# Substitutions in a minibinder against a clostridial DUF3870 protein

The starting design is a helical minibinder of 67 residues, modelled against a DUF3870 domain-containing protein from Clostridia.

Target sequence, possibly one domain of the protein: MGKVHDLTGVQILNYDKNTIYVTGLAKTSKTDPISDIFSTFFVGVMVNSTDNKIIDFTCNTVSQKTSSFIESIIVGYNLLEDMDEIVSQIERRFLGTAQKALIVALKDAQNKYKMFKESGISS

Starting design: SYIEEVLERGLRLAEENPGNPHAVVKLFGAAMEEVEYDEELADQAVAAFERVSDRIMEINKERLANQ

Computed backbone of the complex, before any changes:
């Protein structure tokens, strides 16, 4: 199983040329001291560029259980079209101090993905 | 410095794992835990992450251009 994690990470490299990896981050605000424990929340989102659906998710968290739960909420949604629904699901189901940071980080990832799609369309 | 080492490691991970962000995100998560007590170091870690993210975007464009 440990080798599967390493091999899965390496193996995923070649599984689909249409898979796009984007990152997002959320910086903490000085005006929200409760939310600035880490100063920054990092996420990684893998997206199928043909249908814009989220395939995989990772974040800097202290709990694999928490990361897996977030993944279970958002995988399968369209990163371009479904952000309002993604936010709604997170607001309802992911209660905690990282909720706002996660939403900001996912919107940042969406913005990077939008920029990627726009550059590809224009050429 | 520590942040320069993290940046170099992050760029290498992006090159070695195109299309798989997990290693990069985990690297920077760990780096942030090490430097979160120092606002300047935390800002440098964010800047390093943004540089790695820009590189990832370049790789994304290269991968699609090659179809």

The binder lays its second and third helices across the target's strands. Binder residues V25, F28, M32 and F49 gather around target F42, while binder P21, I56 and N60 meet target Y21. The end of helix 3 rests against F116, on a target helix.

All structures and outcomes here are computed predictions, and binding has not been measured. Each variant is made from and compared with the current lead, initially the starting design.

## I56D

Binder I56, in helix 3, lies against target Y21. Substituting aspartate has a strongly negative predicted effect. The binder can no longer be placed reliably, probably because a charged group replaces a hydrophobic contact with the ring.

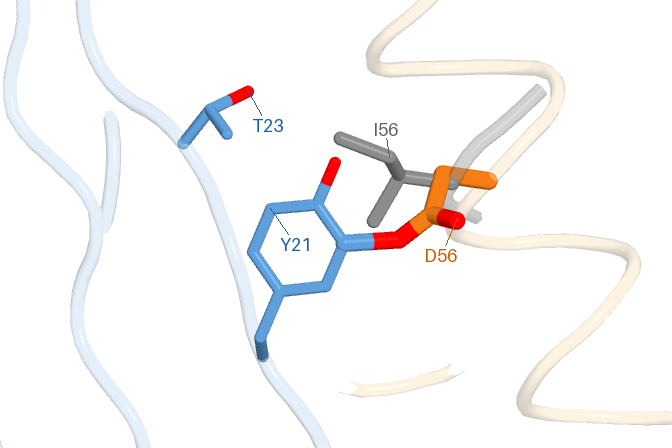
I56D beside target Y21 and T23, with the old side chain gray, the new one orange and target residues blue. The close-ups each come from a single predicted structure, whose polar contacts are dashed; the text follows the consensus of the predictions, so the two can differ.

## N20I

Binder N20, in the loop before helix 2, only grazes target Y21 and M46. With isoleucine, the score is essentially unchanged, and the substitution is not kept. The new side chain reaches target L13 while binder P21 leaves target G44, changes that may offset each other.

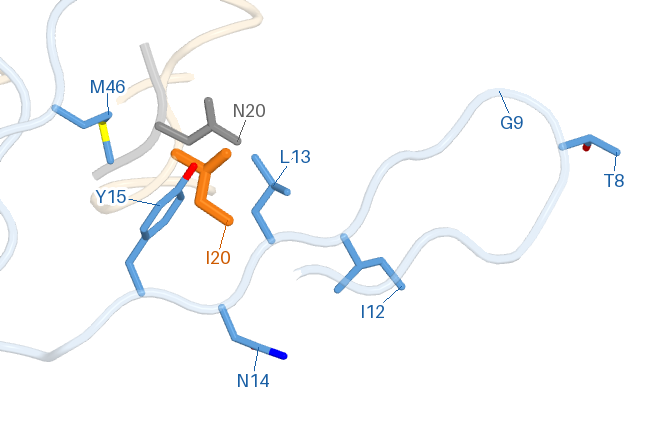
N20I with target residues including L13, Y15 and M46.

## F49Q

In helix 3, binder F49 covers target T23, L25 and F42. The glutamine variant is inferior by the score. No dependable binding geometry emerges, suggesting that a polar amide cannot replace the ring on this largely hydrophobic patch.

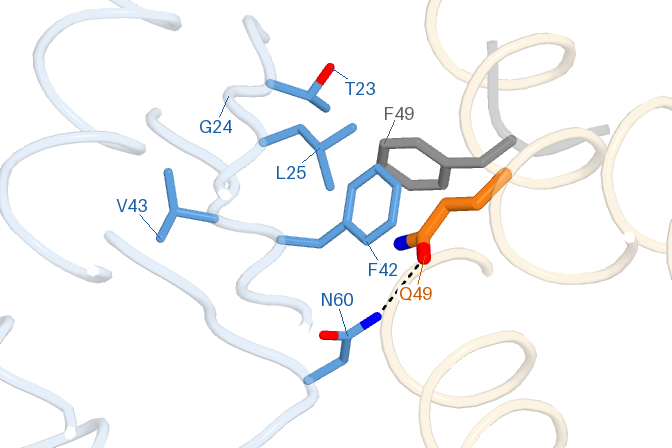
F49Q facing target T23, L25 and F42.

## I56L

Leucine replaces its isomer at binder position 56, against target Y21. The predicted effect is negative. That contact survives and binder M57 gains target V22, but other contacts with target G44, V43 and F116 drop away. The different branching may shift how the helices sit.

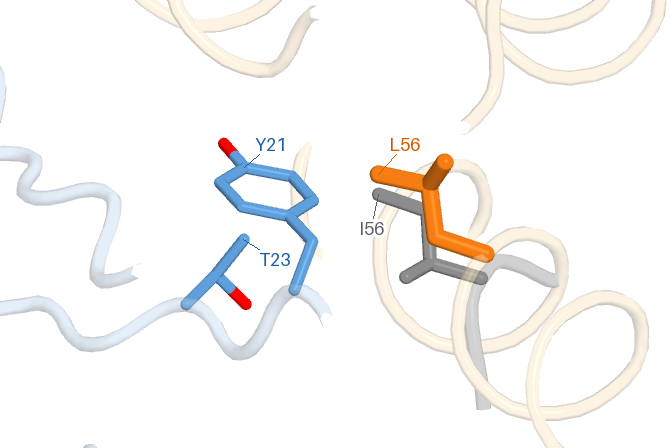
I56L next to target Y21 and T23.

## I56V

Valine shortens the same side chain facing target Y21 by one carbon. By the score, this variant is inferior. Valine still touches the tyrosine, but binder V25 loses target V43. Isoleucine's length seems to matter as well as its branching.

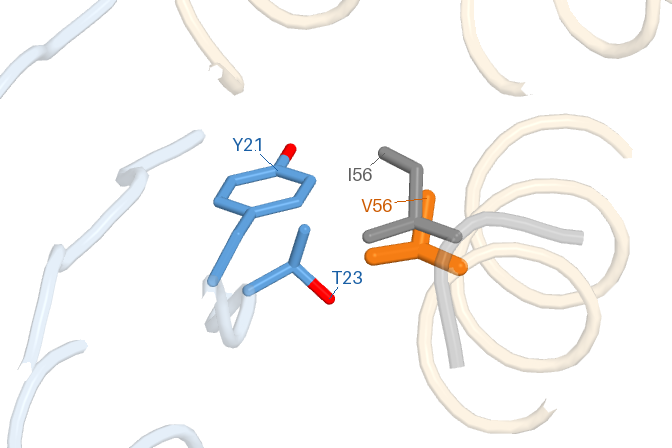
I56V with target Y21 and T23.

## N60I

Binder N60, in helix 3, touches target I20 and F116 and hydrogen-bonds to the backbone of target Y21. Isoleucine here is far inferior by the score, and the binder's placement becomes uncertain. A likely cause is that a hydrocarbon side chain cannot supply that hydrogen bond.

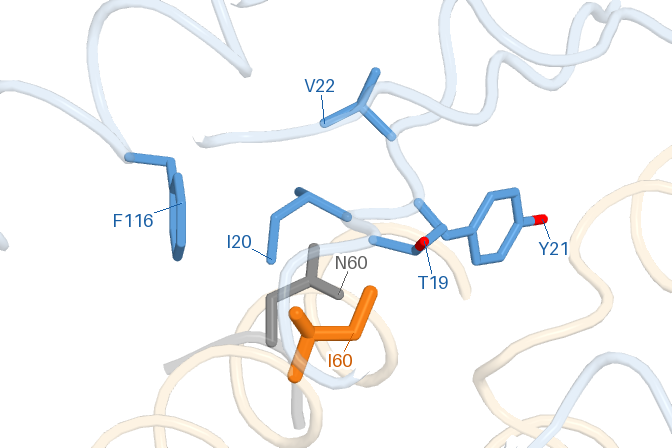
N60I laid onto the earlier design's pose, near target I20, Y21 and F116.

## G29M

Binder G29, in helix 2, makes only faint contact with target F42 and N60. Methionine has a negative predicted effect. No reliable complex results, perhaps because the helix passes too close to the target to accommodate a long side chain.

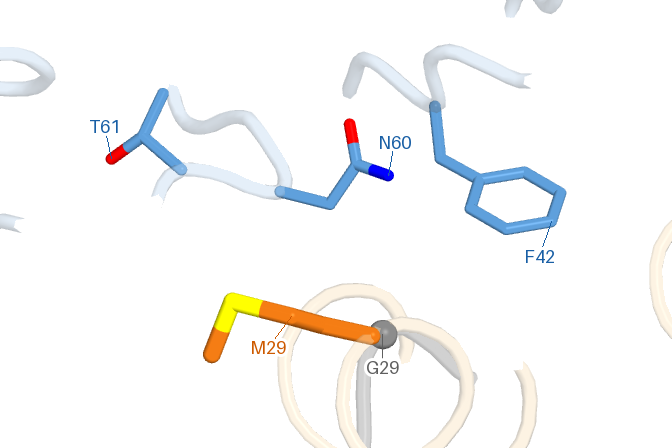
G29M near target F42, N60 and T61.

## E36K

Binder E36, in the loop between helices 2 and 3, has no lasting target contact. The lysine variant is superior by the score and becomes the current lead. K36 leans on target I37 and forms a backbone-to-backbone hydrogen bond with target F38, which binder E39 now also touches. The gain may reflect a better-seated loop more than the reversed charge.

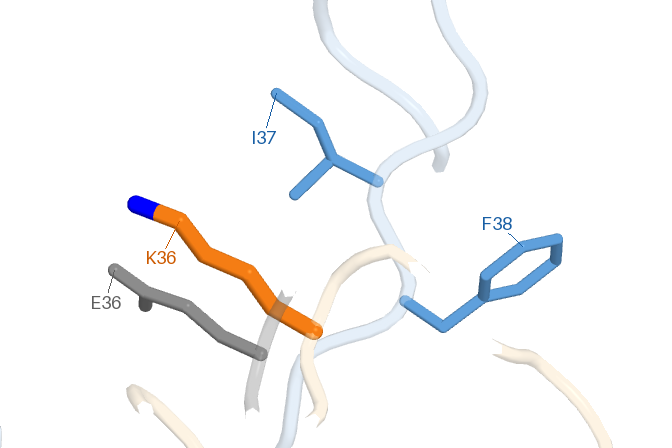
E36K beside target I37 and F38.

## N60Y

Tyrosine replaces binder N60, which sits against target I20 and F116 and bonds to the target backbone at Y21. The predicted effect is strongly negative. The ring touches Y21 without the hydrogen bond, and binder R63 and L64 lose target T19 and I20, respectively. Together with N60I, this suggests that the site needs a small polar group.

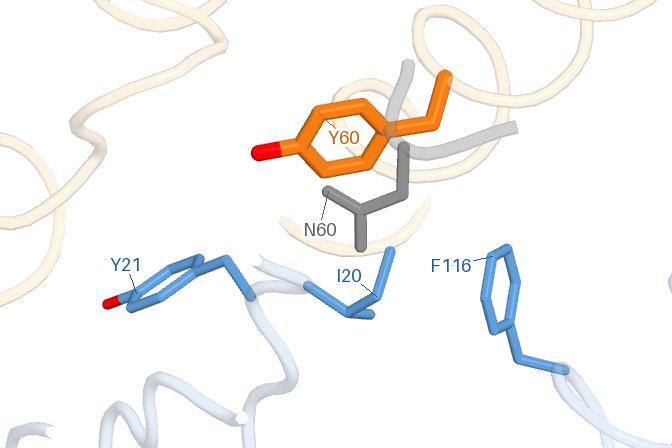
N60Y among target I20, Y21 and F116.

## F49H

Histidine puts a smaller, more polar ring where binder F49 spans target T23, L25 and F42. The score rates it inferior. Of the three contacts only F42 remains, and binder V25 loses its own contact with that residue. Reduced hydrophobic coverage is the probable cost.

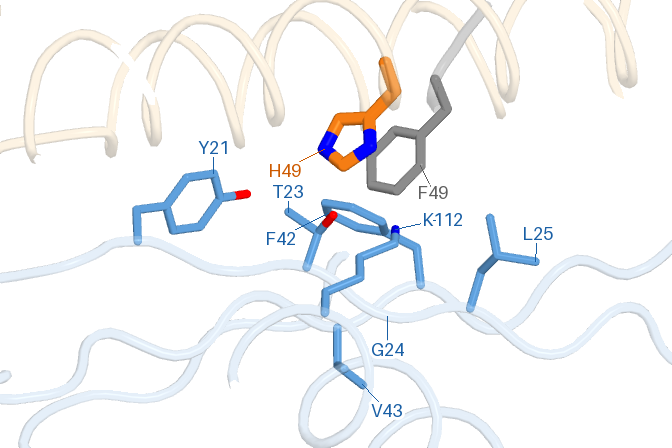
F49H with target residues including T23, L25 and F42.

## M57I

In the current lead, binder M57 reaches from helix 3 to target V22 and F116. For isoleucine, the predicted effect is negative. It retains only V22, and the distant binder K36 slips off target I37. Methionine's longer, flexible chain may be needed to bridge strand and helix.

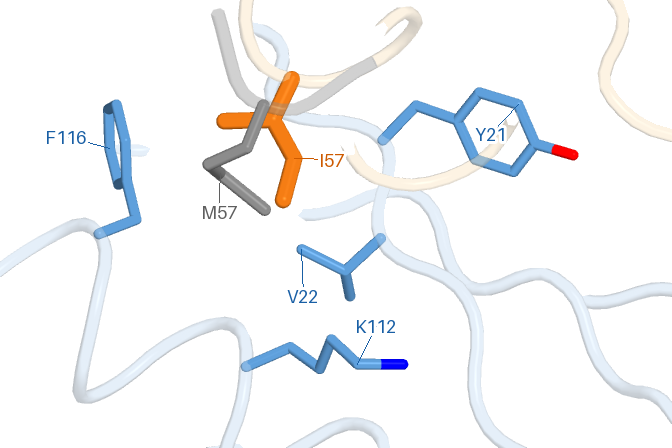
M57I near target Y21, V22, K112 and F116.

## N17L

Binder N17, in helix 1, makes no consistent contact with the target. Leucine proves superior by the score, so the current lead now carries E36K+N17L. L17 settles against target Y21, and binder P18 and P21 reach target Y15. Binder E50 loses both a salt bridge to target K112 and a close approach to the like-charged target D108. The added nonpolar contacts plausibly account for the gain.

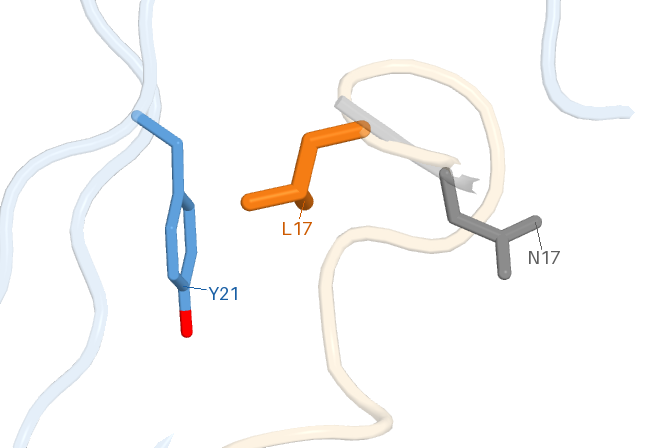
N17L beside target Y21, with the old binder laid onto the new pose.

## F49L

Leucine offers an aliphatic alternative to binder F49 over target T23, L25 and F42. Its predicted effect is negative. It holds L25 and F42 but misses T23, suggesting that the patch calls for phenylalanine's breadth as well as its hydrophobicity.

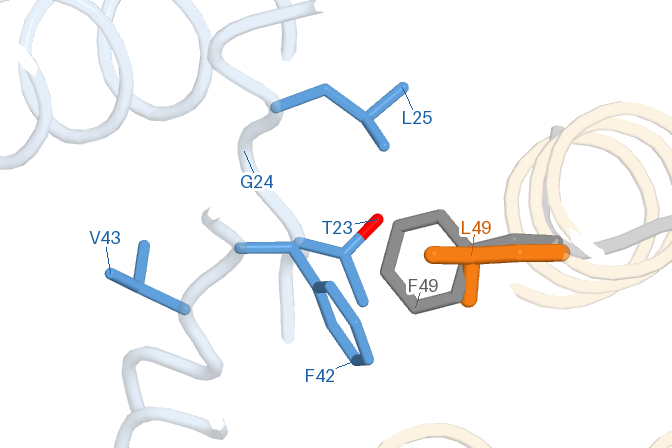
F49L over target T23, L25, F42 and V43.

## P18L

Binder P18, in the loop after helix 1, rests on target Y15. The predicted effect of leucine is positive, and it joins the current lead. L18 merely brushes target Y21, but binder N20, P21 and M32 gain contacts with target Y21, G44 and T40, respectively. Meanwhile binder L17 leaves target Y21, and P21 loses its hydrogen bond there and its contact with Y15. Removing the rigid proline may let the loop resettle.

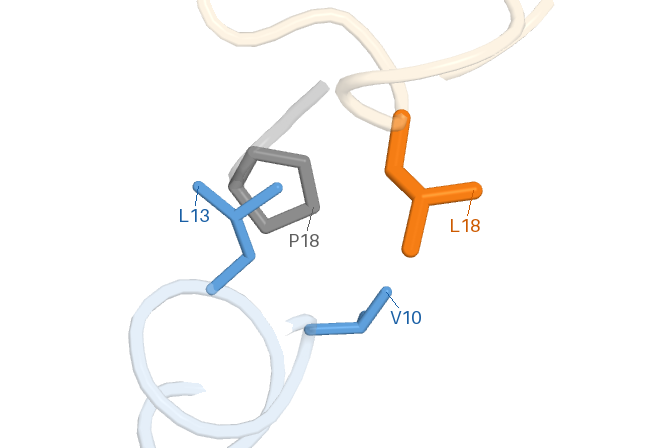
P18L near target V10 and L13, with the old binder laid onto the new pose.

## L17N

Binder L17, now without a steady target partner, reverts to asparagine. This variant is inferior by the score, so leucine stays. Asparagine hardly reaches target Y21, while binder N20 loses that residue and binder K26 loses a hydrogen bond to the backbone of target C59. Leucine may help indirectly, since its own contacts do not explain the result.

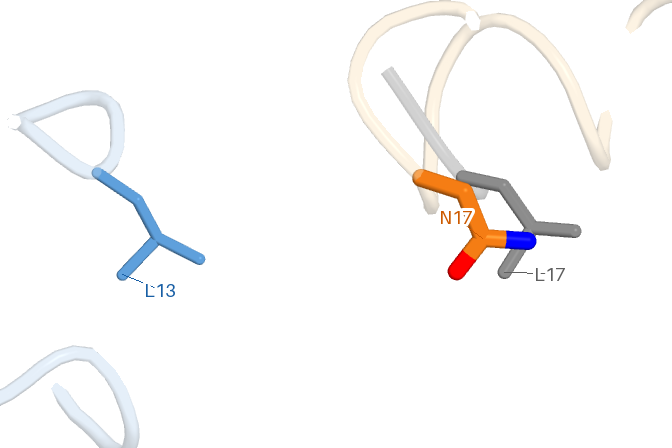
L17N with target L13.

## K36E

Glutamate returns in place of binder K36, which contacts target I37 and the backbone of target F38. The predicted effect is about neutral, and the current lead keeps lysine. E36 only skims target S39, but binder L17 and P21 respectively regain packing and a hydrogen bond with target Y21. These may compensate, making lysine's advantage dependent on context.

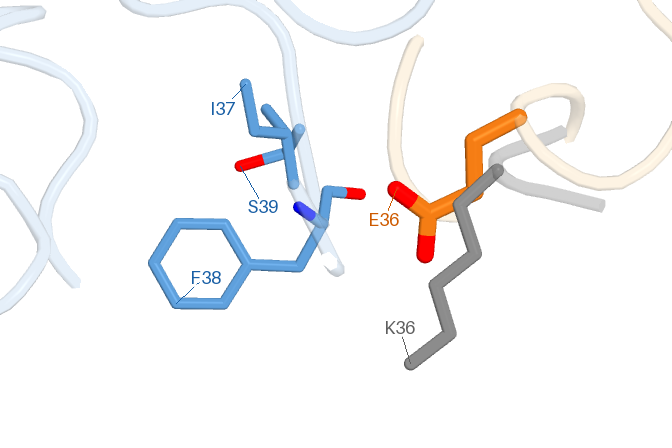
K36E alongside target I37, F38 and S39.

## I56N

Asparagine replaces binder I56 against target Y21. The result is inferior by the score. N56 keeps the contact and adds a hydrogen bond to the tyrosine's backbone, but binder N20 and N60 no longer pack against that residue. The extra bond apparently cannot make up for isoleucine's hydrophobic fit.

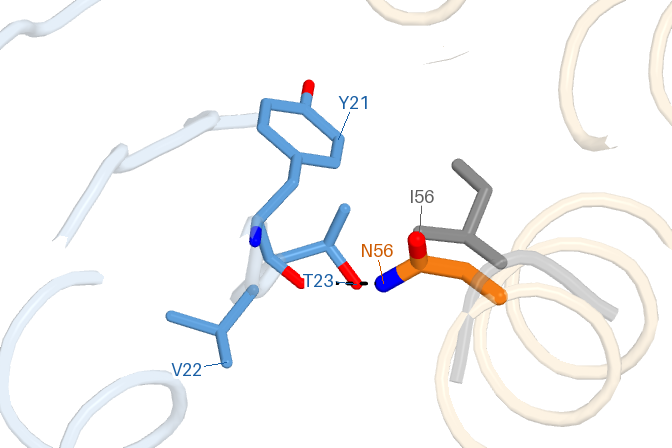
I56N next to target Y21, V22 and T23.

## M32L

Binder M32 extends from helix 2 across target S39, T40 and F42. With leucine, the predicted effect is negative. The S39 contact disappears and, among other shifts, binder K26 loses its bond to target C59. The shorter, branched side chain probably lacks the reach.

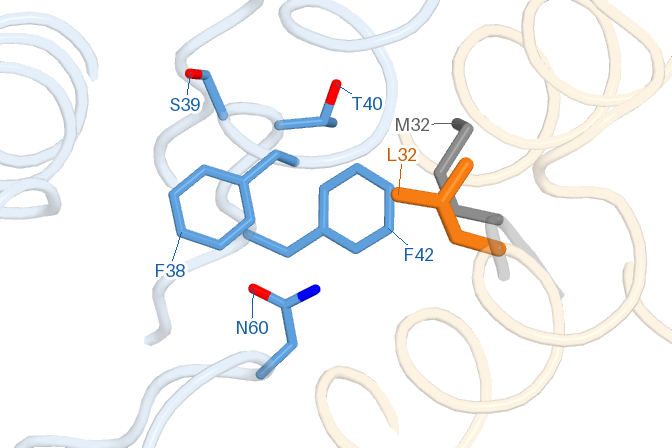
M32L with target residues including S39, T40 and F42.

## The final design

The best design of the series carries N17L+P18L+E36K. It is far superior to the start by the score, and its interface is predicted with confidence.

Final sequence: SYIEEVLERGLRLAEELLGNPHAVVKLFGAAMEEVKYDEELADQAVAAFERVSDRIMEINKERLANQ

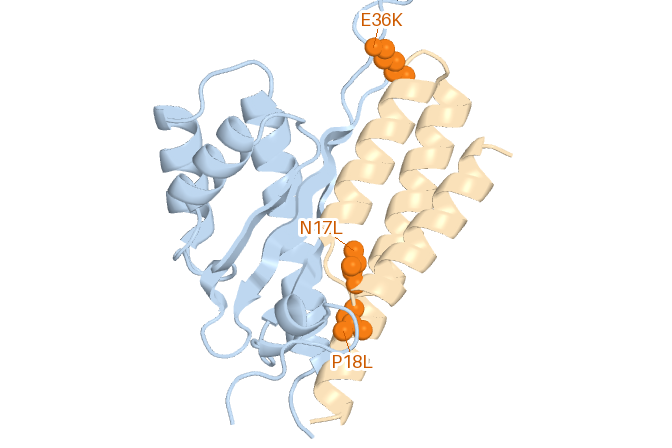
The final complex, with the target pale blue, the binder pale orange and side chains that differ from the start as orange spheres.

## What this target wants from a binder

The predictions favor closely fitted hydrophobic side chains over the target's strands. Binder position 49 does best with phenylalanine spanning target T23, L25 and F42, the last also covered by binder V25 and F28. Position 56 prefers isoleucine against target Y21. Long, flexible methionines suit binder positions 32 and 57, and position 60 favors an asparagine that hydrogen-bonds to the target backbone.

The predicted gains lie in and beside the binder's loops: leucines at 17 and 18, which may act indirectly, and lysine at 36, whose advantage fades once both leucines are present.

The predictions disfavor polar or smaller side chains at binder positions 49 and 56, a long side chain at 29, and even conservative hydrophobic swaps at 32, 56 and 57. The largest predicted penalties come from placing a negative charge at 56 or replacing the asparagine at 60.